# Fitting a nanobody to the helices of a phasin

A phenylalanine juts from one helix of a phasin protein from the Telluria group, offering a flat, greasy ring amid polar side chains. The surface around it was the target for a nanobody, mutated step by step, always from the best design so far. The structures and binding outcomes here are all predictions, with no experimental measurements behind them.

Target sequence: MANPNMDGYWLAFSQAYFAADQERDYFEGLAKSSILEEDKIRFFQAALQLKGLVSQMESANAAAIDRFNKTSLKGPSDDTLATAKTLATAFAAKIAVTAKTQTAVTLTTKFLSEWTKLGAD

Starting nanobody: DVQLVESGGGLVQAGGSLRLSCAASGFTSSNDISYWGRQAPGKGREWVSGISWSGVPFAYASSVKGRFTISRDNAKNTLYLQMNNLKPEDTALYYCVKIVFNSDRGGGVIDPFEYWGQGTQVTVSS

Here is the predicted structure of the unmutated complex.
Amino acid sequence: MANPNMDGYWLAFSQAYFAADQERDYFEGLAKSSILEEDKIRFFQAALQLKGLVSQMESANAAAIDRFNKTSLKGPSDDTLATAKTLATAFAAKIAVTAKTQTAVTLTTKFLSEWTKLGAD
Amino acid sequence: DVQLVESGGGLVQAGGSLRLSCAASGFTSSNDISYWGRQAPGKGREWVSGISWSGVPFAYASSVKGRFTISRDNAKNTLYLQMNNLKPEDTALYYCVKIVFNSDRGGGVIDPFEYWGQGTQVTVSS
Repeated sequence: MANPNMDGYWLAFSQAYFAADQERDYFEGLAKSSILEEDKIRFFQAALQLKGLVSQMESANAAAIDRFNKTSLKGPSDDTLATAKTLATAFAAKIAVTAKTQTAVTLTTKFLSEWTKLGAD
Repeated sequence: DVQLVESGGGLVQAGGSLRLSCAASGFTSSNDISYWGRQAPGKGREWVSGISWSGVPFAYASSVKGRFTISRDNAKNTLYLQMNNLKPEDTALYYCVKIVFNSDRGGGVIDPFEYWGQGTQVTVSS
């Protein structure tokens, strides 16, 4: 039952999950520290949106694991793992440098769209 | 200096409960994602559950969902696994894994370091 590609998948997901959740926390902090009410609302709304997206990342992870376990390999293929690593690395790098609320939400939404396709074909 | 030590394993009758602990020492922050994994004799590793640095559990294996609960106490640097309604197929070496991210918000490199405990044995008799 051991599939080393499953270990690699978990590392890739962890990288993306950590990056997204850290960005949510960053915007939450900005909301709390902002003086202008408009800024407080903008950052709080972004943090709330990211919180929902992070929850959806958990669901996408569970769905991906379920799909992998239904294969004869009991894990992702080499190609699926390579895709997961590429998606996670690119996402983590991009989201870690943005202070723009809509950019962070868009990046995370796009990441989720691609992650839900892992191993579906 | 860095160490993960599991405890709380043992022999238990089917239907029983156990609480596993994973004490972490030598870490400078709680900035991590942590897991419990298990390995039954003659079988591969299974990822049981994970928990974020903020204390949010995720990704319970379908075989344990509803019976096992992961939690953490960041003040004590300790990860827990509450196992209820244990079954013989839960018999395994249970180990914790901590994935530490060495970057701060603001563009640092996210290069995870993996730390593994040696495990604690859980044996469920019928």

Numbering runs sequentially along each chain, without an antibody scheme. That phenylalanine, target F18, initially touched the binder's N31 and I33 in CDR1, W53 in CDR2 and F101 in CDR3.

## Around the target's F18

Step 1 changed F to I at position 101, where the binder's ring lay against target S14, Q15 and F18. Placed in the starting design, the mutation shifted predicted binding very unfavorably. No reliable bound arrangement emerged, suggesting that a branched hydrophobic side chain could not replace the flat ring.

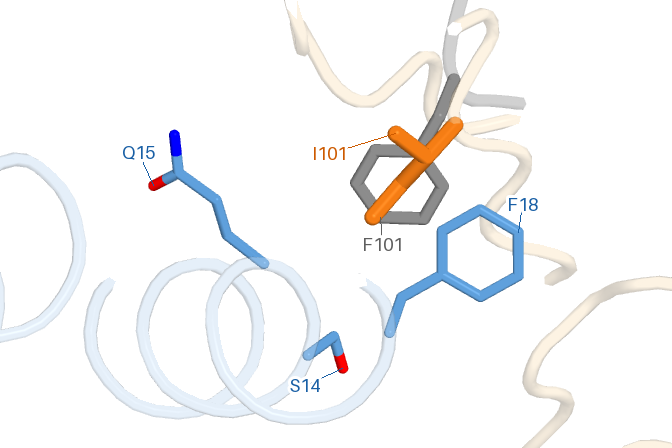
F to I at binder position 101, with the old side chain in gray, the new one in orange, and target S14, Q15 and F18 in blue. Dashes in these pictures mark polar contacts in a single prediction; a bond that most other predictions lack is treated as absent in the text.

Step 2 combined S to N at position 52, S to K at 54, V to T at 56 and S to Y at 103. The old residues only grazed the target: S52 and V56 at Y17, S54 at D21, and S103 at Q22. The set was predicted to enhance affinity, and it became the best design so far.

Binder Y103 now rested on target F18 and Q22. N52 still only brushed target Y17, T56 had no lasting contact, and K54 sat near the like charge of target R24. Binder W47 traded target D7 for I65, and binder R105 added packing against target A96. The new ring plausibly helped by covering more surface, but no mutation can be credited alone.

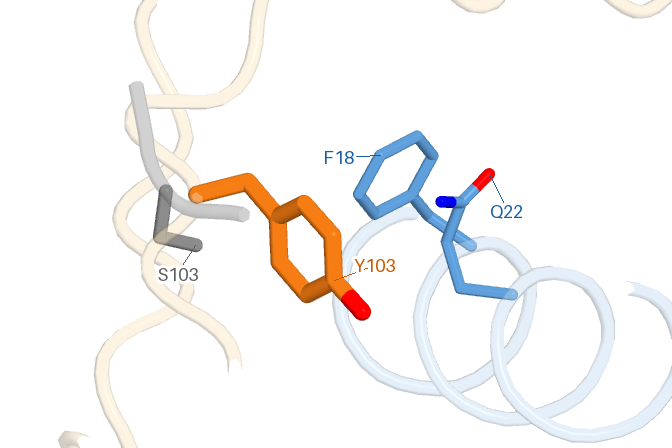
S to Y at binder position 103, beside target F18 and Q22.

Step 3 changed F to Y at position 101, whose ring still met target S14, Q15 and F18. Computationally, this binder bound far less favorably than the best design so far. It found no convincing placement, perhaps because the site could not accommodate an added hydroxyl.

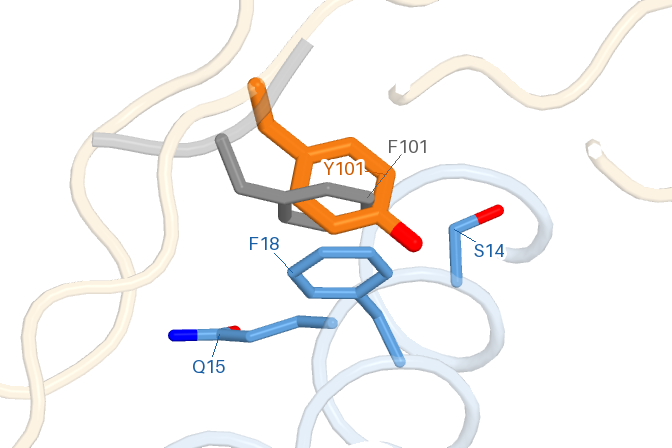
F to Y at binder position 101, beside target S14, Q15 and F18.

## The target's W10 and E58

Step 4 changed Y to E at position 35, which had leaned on target W10. Predicted binding strength shrank sharply. E35 made a hydrogen bond to target S14, and binder S62 gained one to target D66, but CDR3 lost contacts with target Q15 and A96. A charged side chain was probably a poor exchange for a ring beside tryptophan.

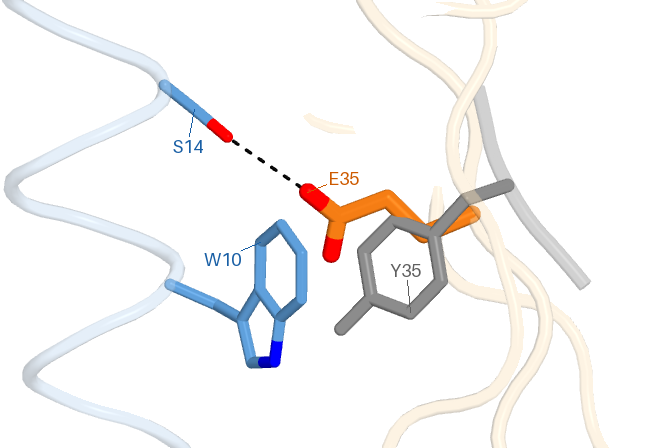
Y to E at binder position 35, beside target W10 and S14.

Step 5 changed P to S at position 57, where proline had no consistent contact with the target. The mutation shifted modelled binding favorably and was carried forward.

S57 settled against target E58, and the binder's backbone made hydrogen bonds from S34 to target W10 and from W47 to target N3. W47 also returned from target I65 to D7. Binder R45 lost its salt bridge to target D7, and binder F58 left target Y17. Replacing rigid proline with a small, flexible residue may have let the nanobody reseat itself.

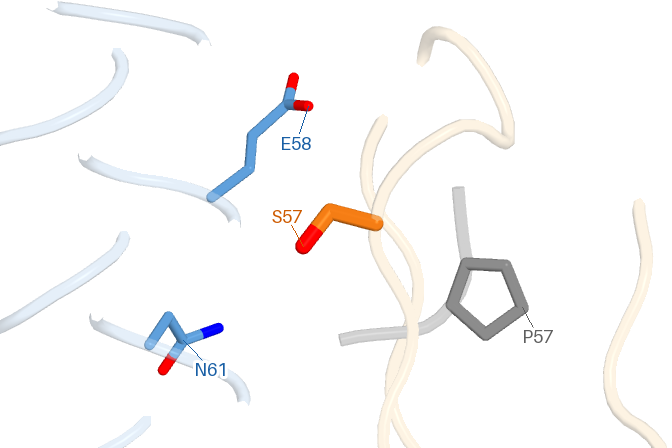
P to S at binder position 57, near target E58 and N61, with the old binder laid onto the new pose.

## Along the helix from W10 to Y26

Step 6 combined Y to F at position 35, Y to V at 103, R to G at 105 and P to L at 112. Y35 had touched target W10, Y103 target F18 and Q22, and P112 target L11. R105 had formed a salt bridge with target E23, lain against Y26 and A96, and hydrogen-bonded to the backbone of A96 and T98.

The combination was predicted to be strongly affinity-reducing. No dependable complex emerged, and with so many contacts disturbed together, the blame could not be divided.

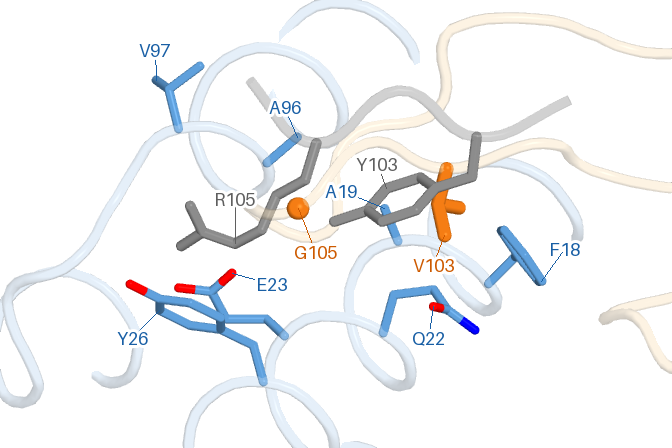
R to G at binder position 105 and Y to V at 103, laid onto the earlier pose near target F18, Q22, E23, Y26 and A96.

Step 7 changed Y to T at position 35, the binder's contact with target W10. In the model, this variant bound much less favorably than the best design so far. T35 made no stable contact, and backbone hydrogen bonds to target N3, W10 and N69 disappeared, although binder F101 picked up target L11. Like glutamate, threonine probably lacked the broad face needed to cover the tryptophan.

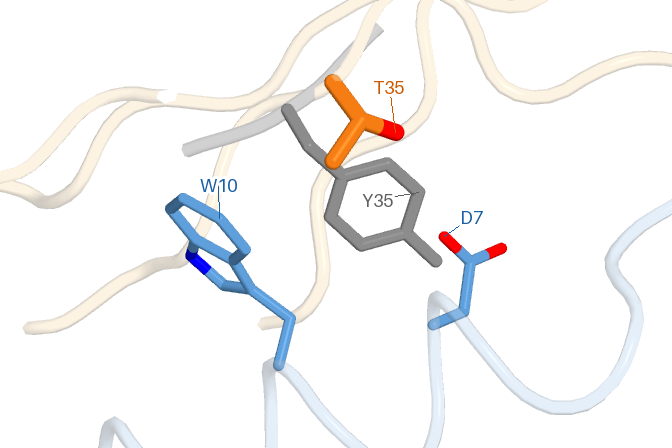
Y to T at binder position 35, beside target D7 and W10.

Step 8 changed F to H at position 101, against target S14, Q15 and F18. Computed binding strength fell steeply. Yet H101 kept those contacts and added hydrogen bonds to S14, while binder I110 slipped off target F18. The contacts hardly explain so large a drop. Taken with isoleucine and tyrosine, it suggests a need for a ring with no polar atoms.

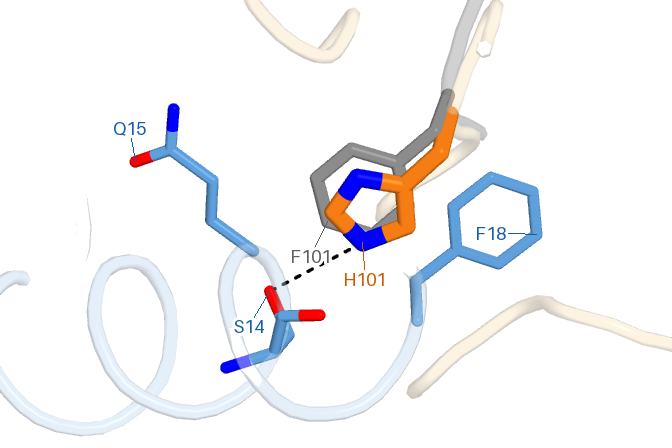
F to H at binder position 101, beside target S14, Q15 and F18.

Step 9 changed Y to L at position 103, which had covered target F18 and Q22. The mutation moved predicted binding far in the unfavorable direction. The binder had no well-defined docking position, possibly because leucine lacked tyrosine's reach and flat surface.

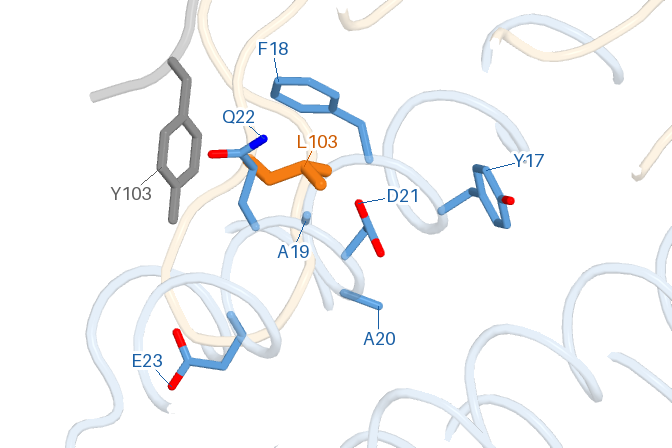
Y to L at binder position 103, laid onto the earlier pose beside target Y17 through E23.

Step 10 changed R to N at position 105, which had linked target E23 and Y26 with A96 and T98. The prediction marked it as greatly affinity-reducing. N105 held nothing consistently, and binder Y103 came away from target F18 and Q22. Arginine's length and charge probably anchored this whole stretch of CDR3.

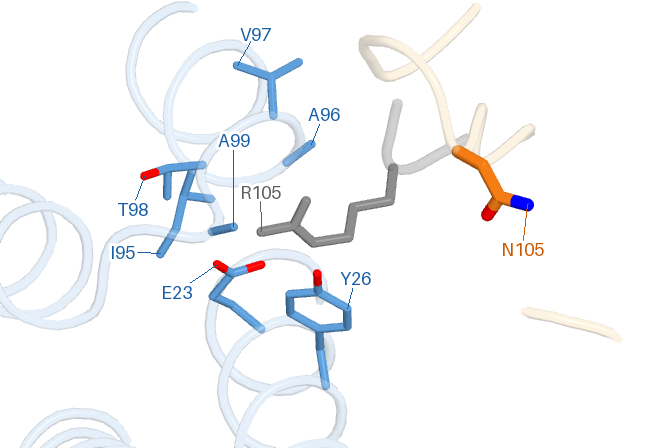
R to N at binder position 105, near target E23, Y26 and I95 through A99.

## The flanks at target I65 and A96

Step 11 combined A to I at position 59, R to V at 105, G to M at 106 and I to H at 110. A59 had touched target I65, R105 had held its network around target E23, and G106 had skimmed target A96 and V97. I110 had nestled against target F18, A19 and A92, with a backbone hydrogen bond to Q15.

Computationally, the variant bound far worse than the best design so far, and no trustworthy placement was found. Given step 10, losing the arginine may have been enough, so the other mutations could not be judged.

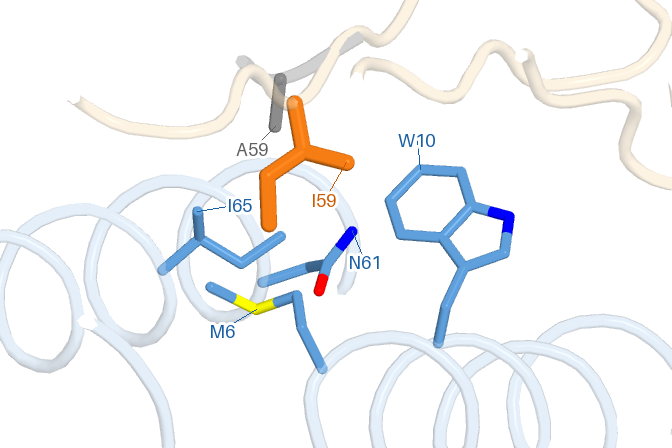
A to I at binder position 59, laid onto the earlier pose near target M6, W10, N61 and I65.

Step 12 changed S to Q at position 57, next to target E58. Expected binding strength dropped substantially. Q57 kept that contact and hydrogen-bonded to target N61, and packing appeared elsewhere at target A2 and A96. However, the backbone bonds gained in step 5 vanished, and binder I110 left target F18. Serine's small size may have allowed a fit that neither proline nor glutamine did.

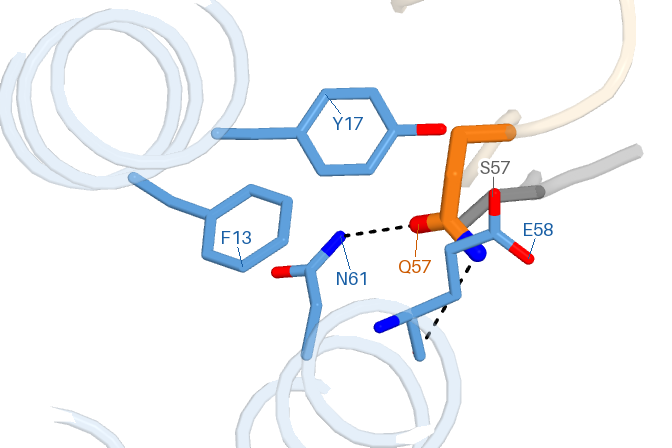
S to Q at binder position 57, near target F13, Y17, E58 and N61.

Step 13 changed G to I at position 108, which had lightly brushed target A93, A96 and V97. This shifted modelled binding very unfavorably. I108 found no regular partner. Other binder residues gained contacts with target D7, W10 and A96, but hydrogen bonds to N3, W10 and E58 were lost. The loop may have needed glycine's flexibility or lack of bulk.

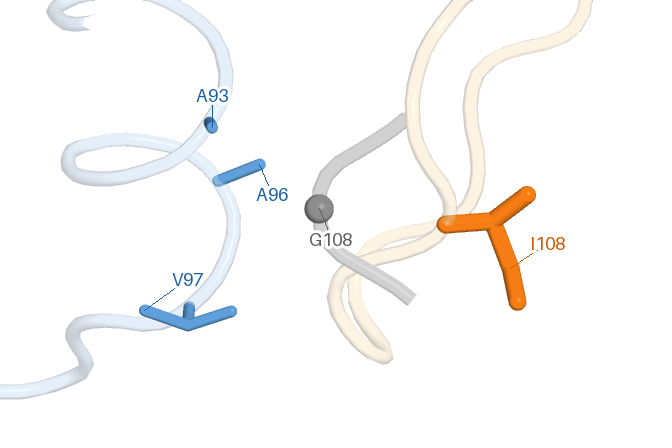
G to I at binder position 108, near target A93, A96 and V97.

## The target's L11, S14 and Y17

Step 14 changed I to F at position 99, which had rested on target L11. The mutation was computed to reduce affinity heavily. F99 still touched L11, but binder I110 lost its hold on target Q15 and F18, and binder S62 its backbone bond to target N69. The larger side chain may have nudged the interface out of register.

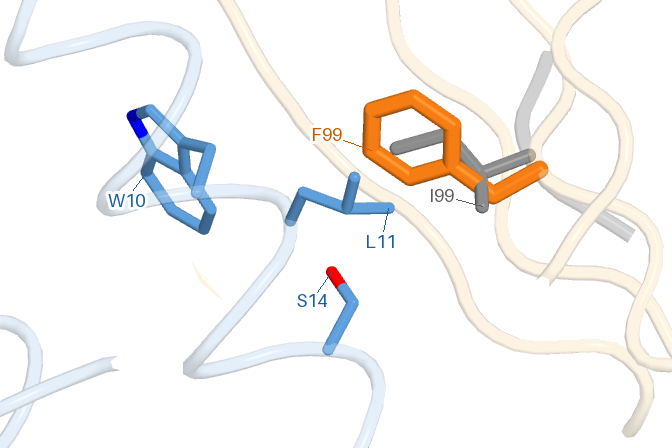
I to F at binder position 99, near target W10, L11 and S14.

Step 15 changed I to F at position 33, which had contacted target W10, S14 and Y17. In the prediction, this binder bound more favorably than the best design so far, and the mutation was kept. F33 lay against target S14 and Y17 but no longer W10, while binder S57 gained a hydrogen bond to target N61. An aromatic neighbor may have suited Y17, though the contacts alone do not settle the reason.

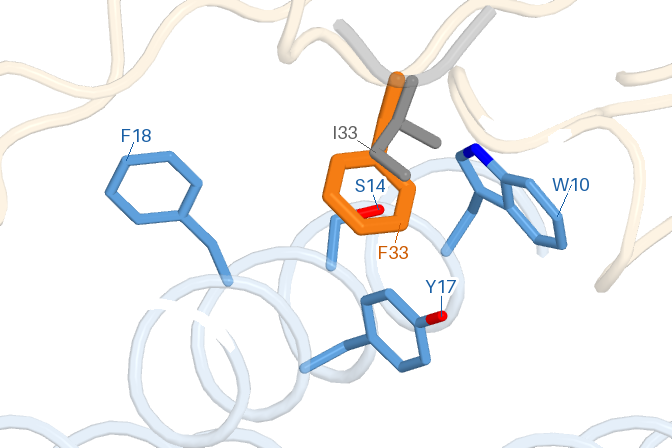
I to F at binder position 33, near target W10, S14, Y17 and F18.

## The whole interface

The best design overall carried N52, K54, T56 and Y103 from step 2, S57 from step 5 and F33 from step 15. It was predicted to bind far better than the starting nanobody, with a confidently modelled interface.

Final nanobody: DVQLVESGGGLVQAGGSLRLSCAASGFTSSNDFSYWGRQAPGKGREWVSGINWKGTSFAYASSVKGRFTISRDNAKNTLYLQMNNLKPEDTALYYCVKIVFNYDRGGGVIDPFEYWGQGTQVTVSS

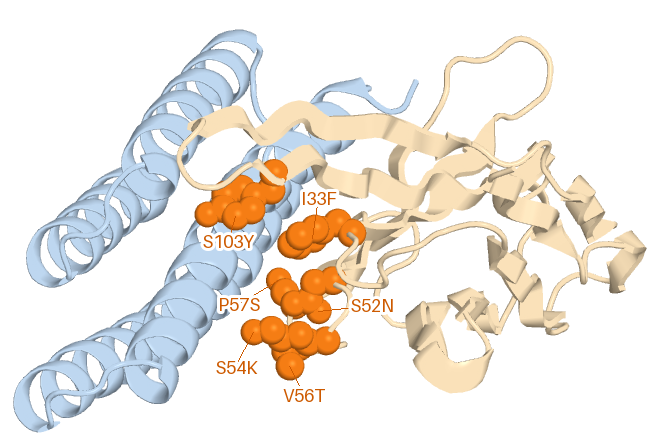
The final complex, with the target in pale blue, the binder in pale orange and side chains that differ from the start as orange spheres.

The predictions favored a row of binder aromatics along the target helix: Y35 on target W10, F33 on S14 and Y17, F101 on S14, Q15 and F18, and Y103 on F18 and Q22. They also favored a long, positive arginine at binder position 105, reaching target E23 and the backbone around A96. Binder position 57 did best with a small serine, 108 with glycine and 99 with isoleucine.

They disfavored polar or non-aromatic replacements for the binder's F101, removing the rings at 35 or 103, shortening R105, and adding bulk at 57, 99 or 108. New hydrogen bonds from E35, H101 and Q57 all came with much weaker predicted binding, so the models favored preserving the packing over adding a polar contact at its expense.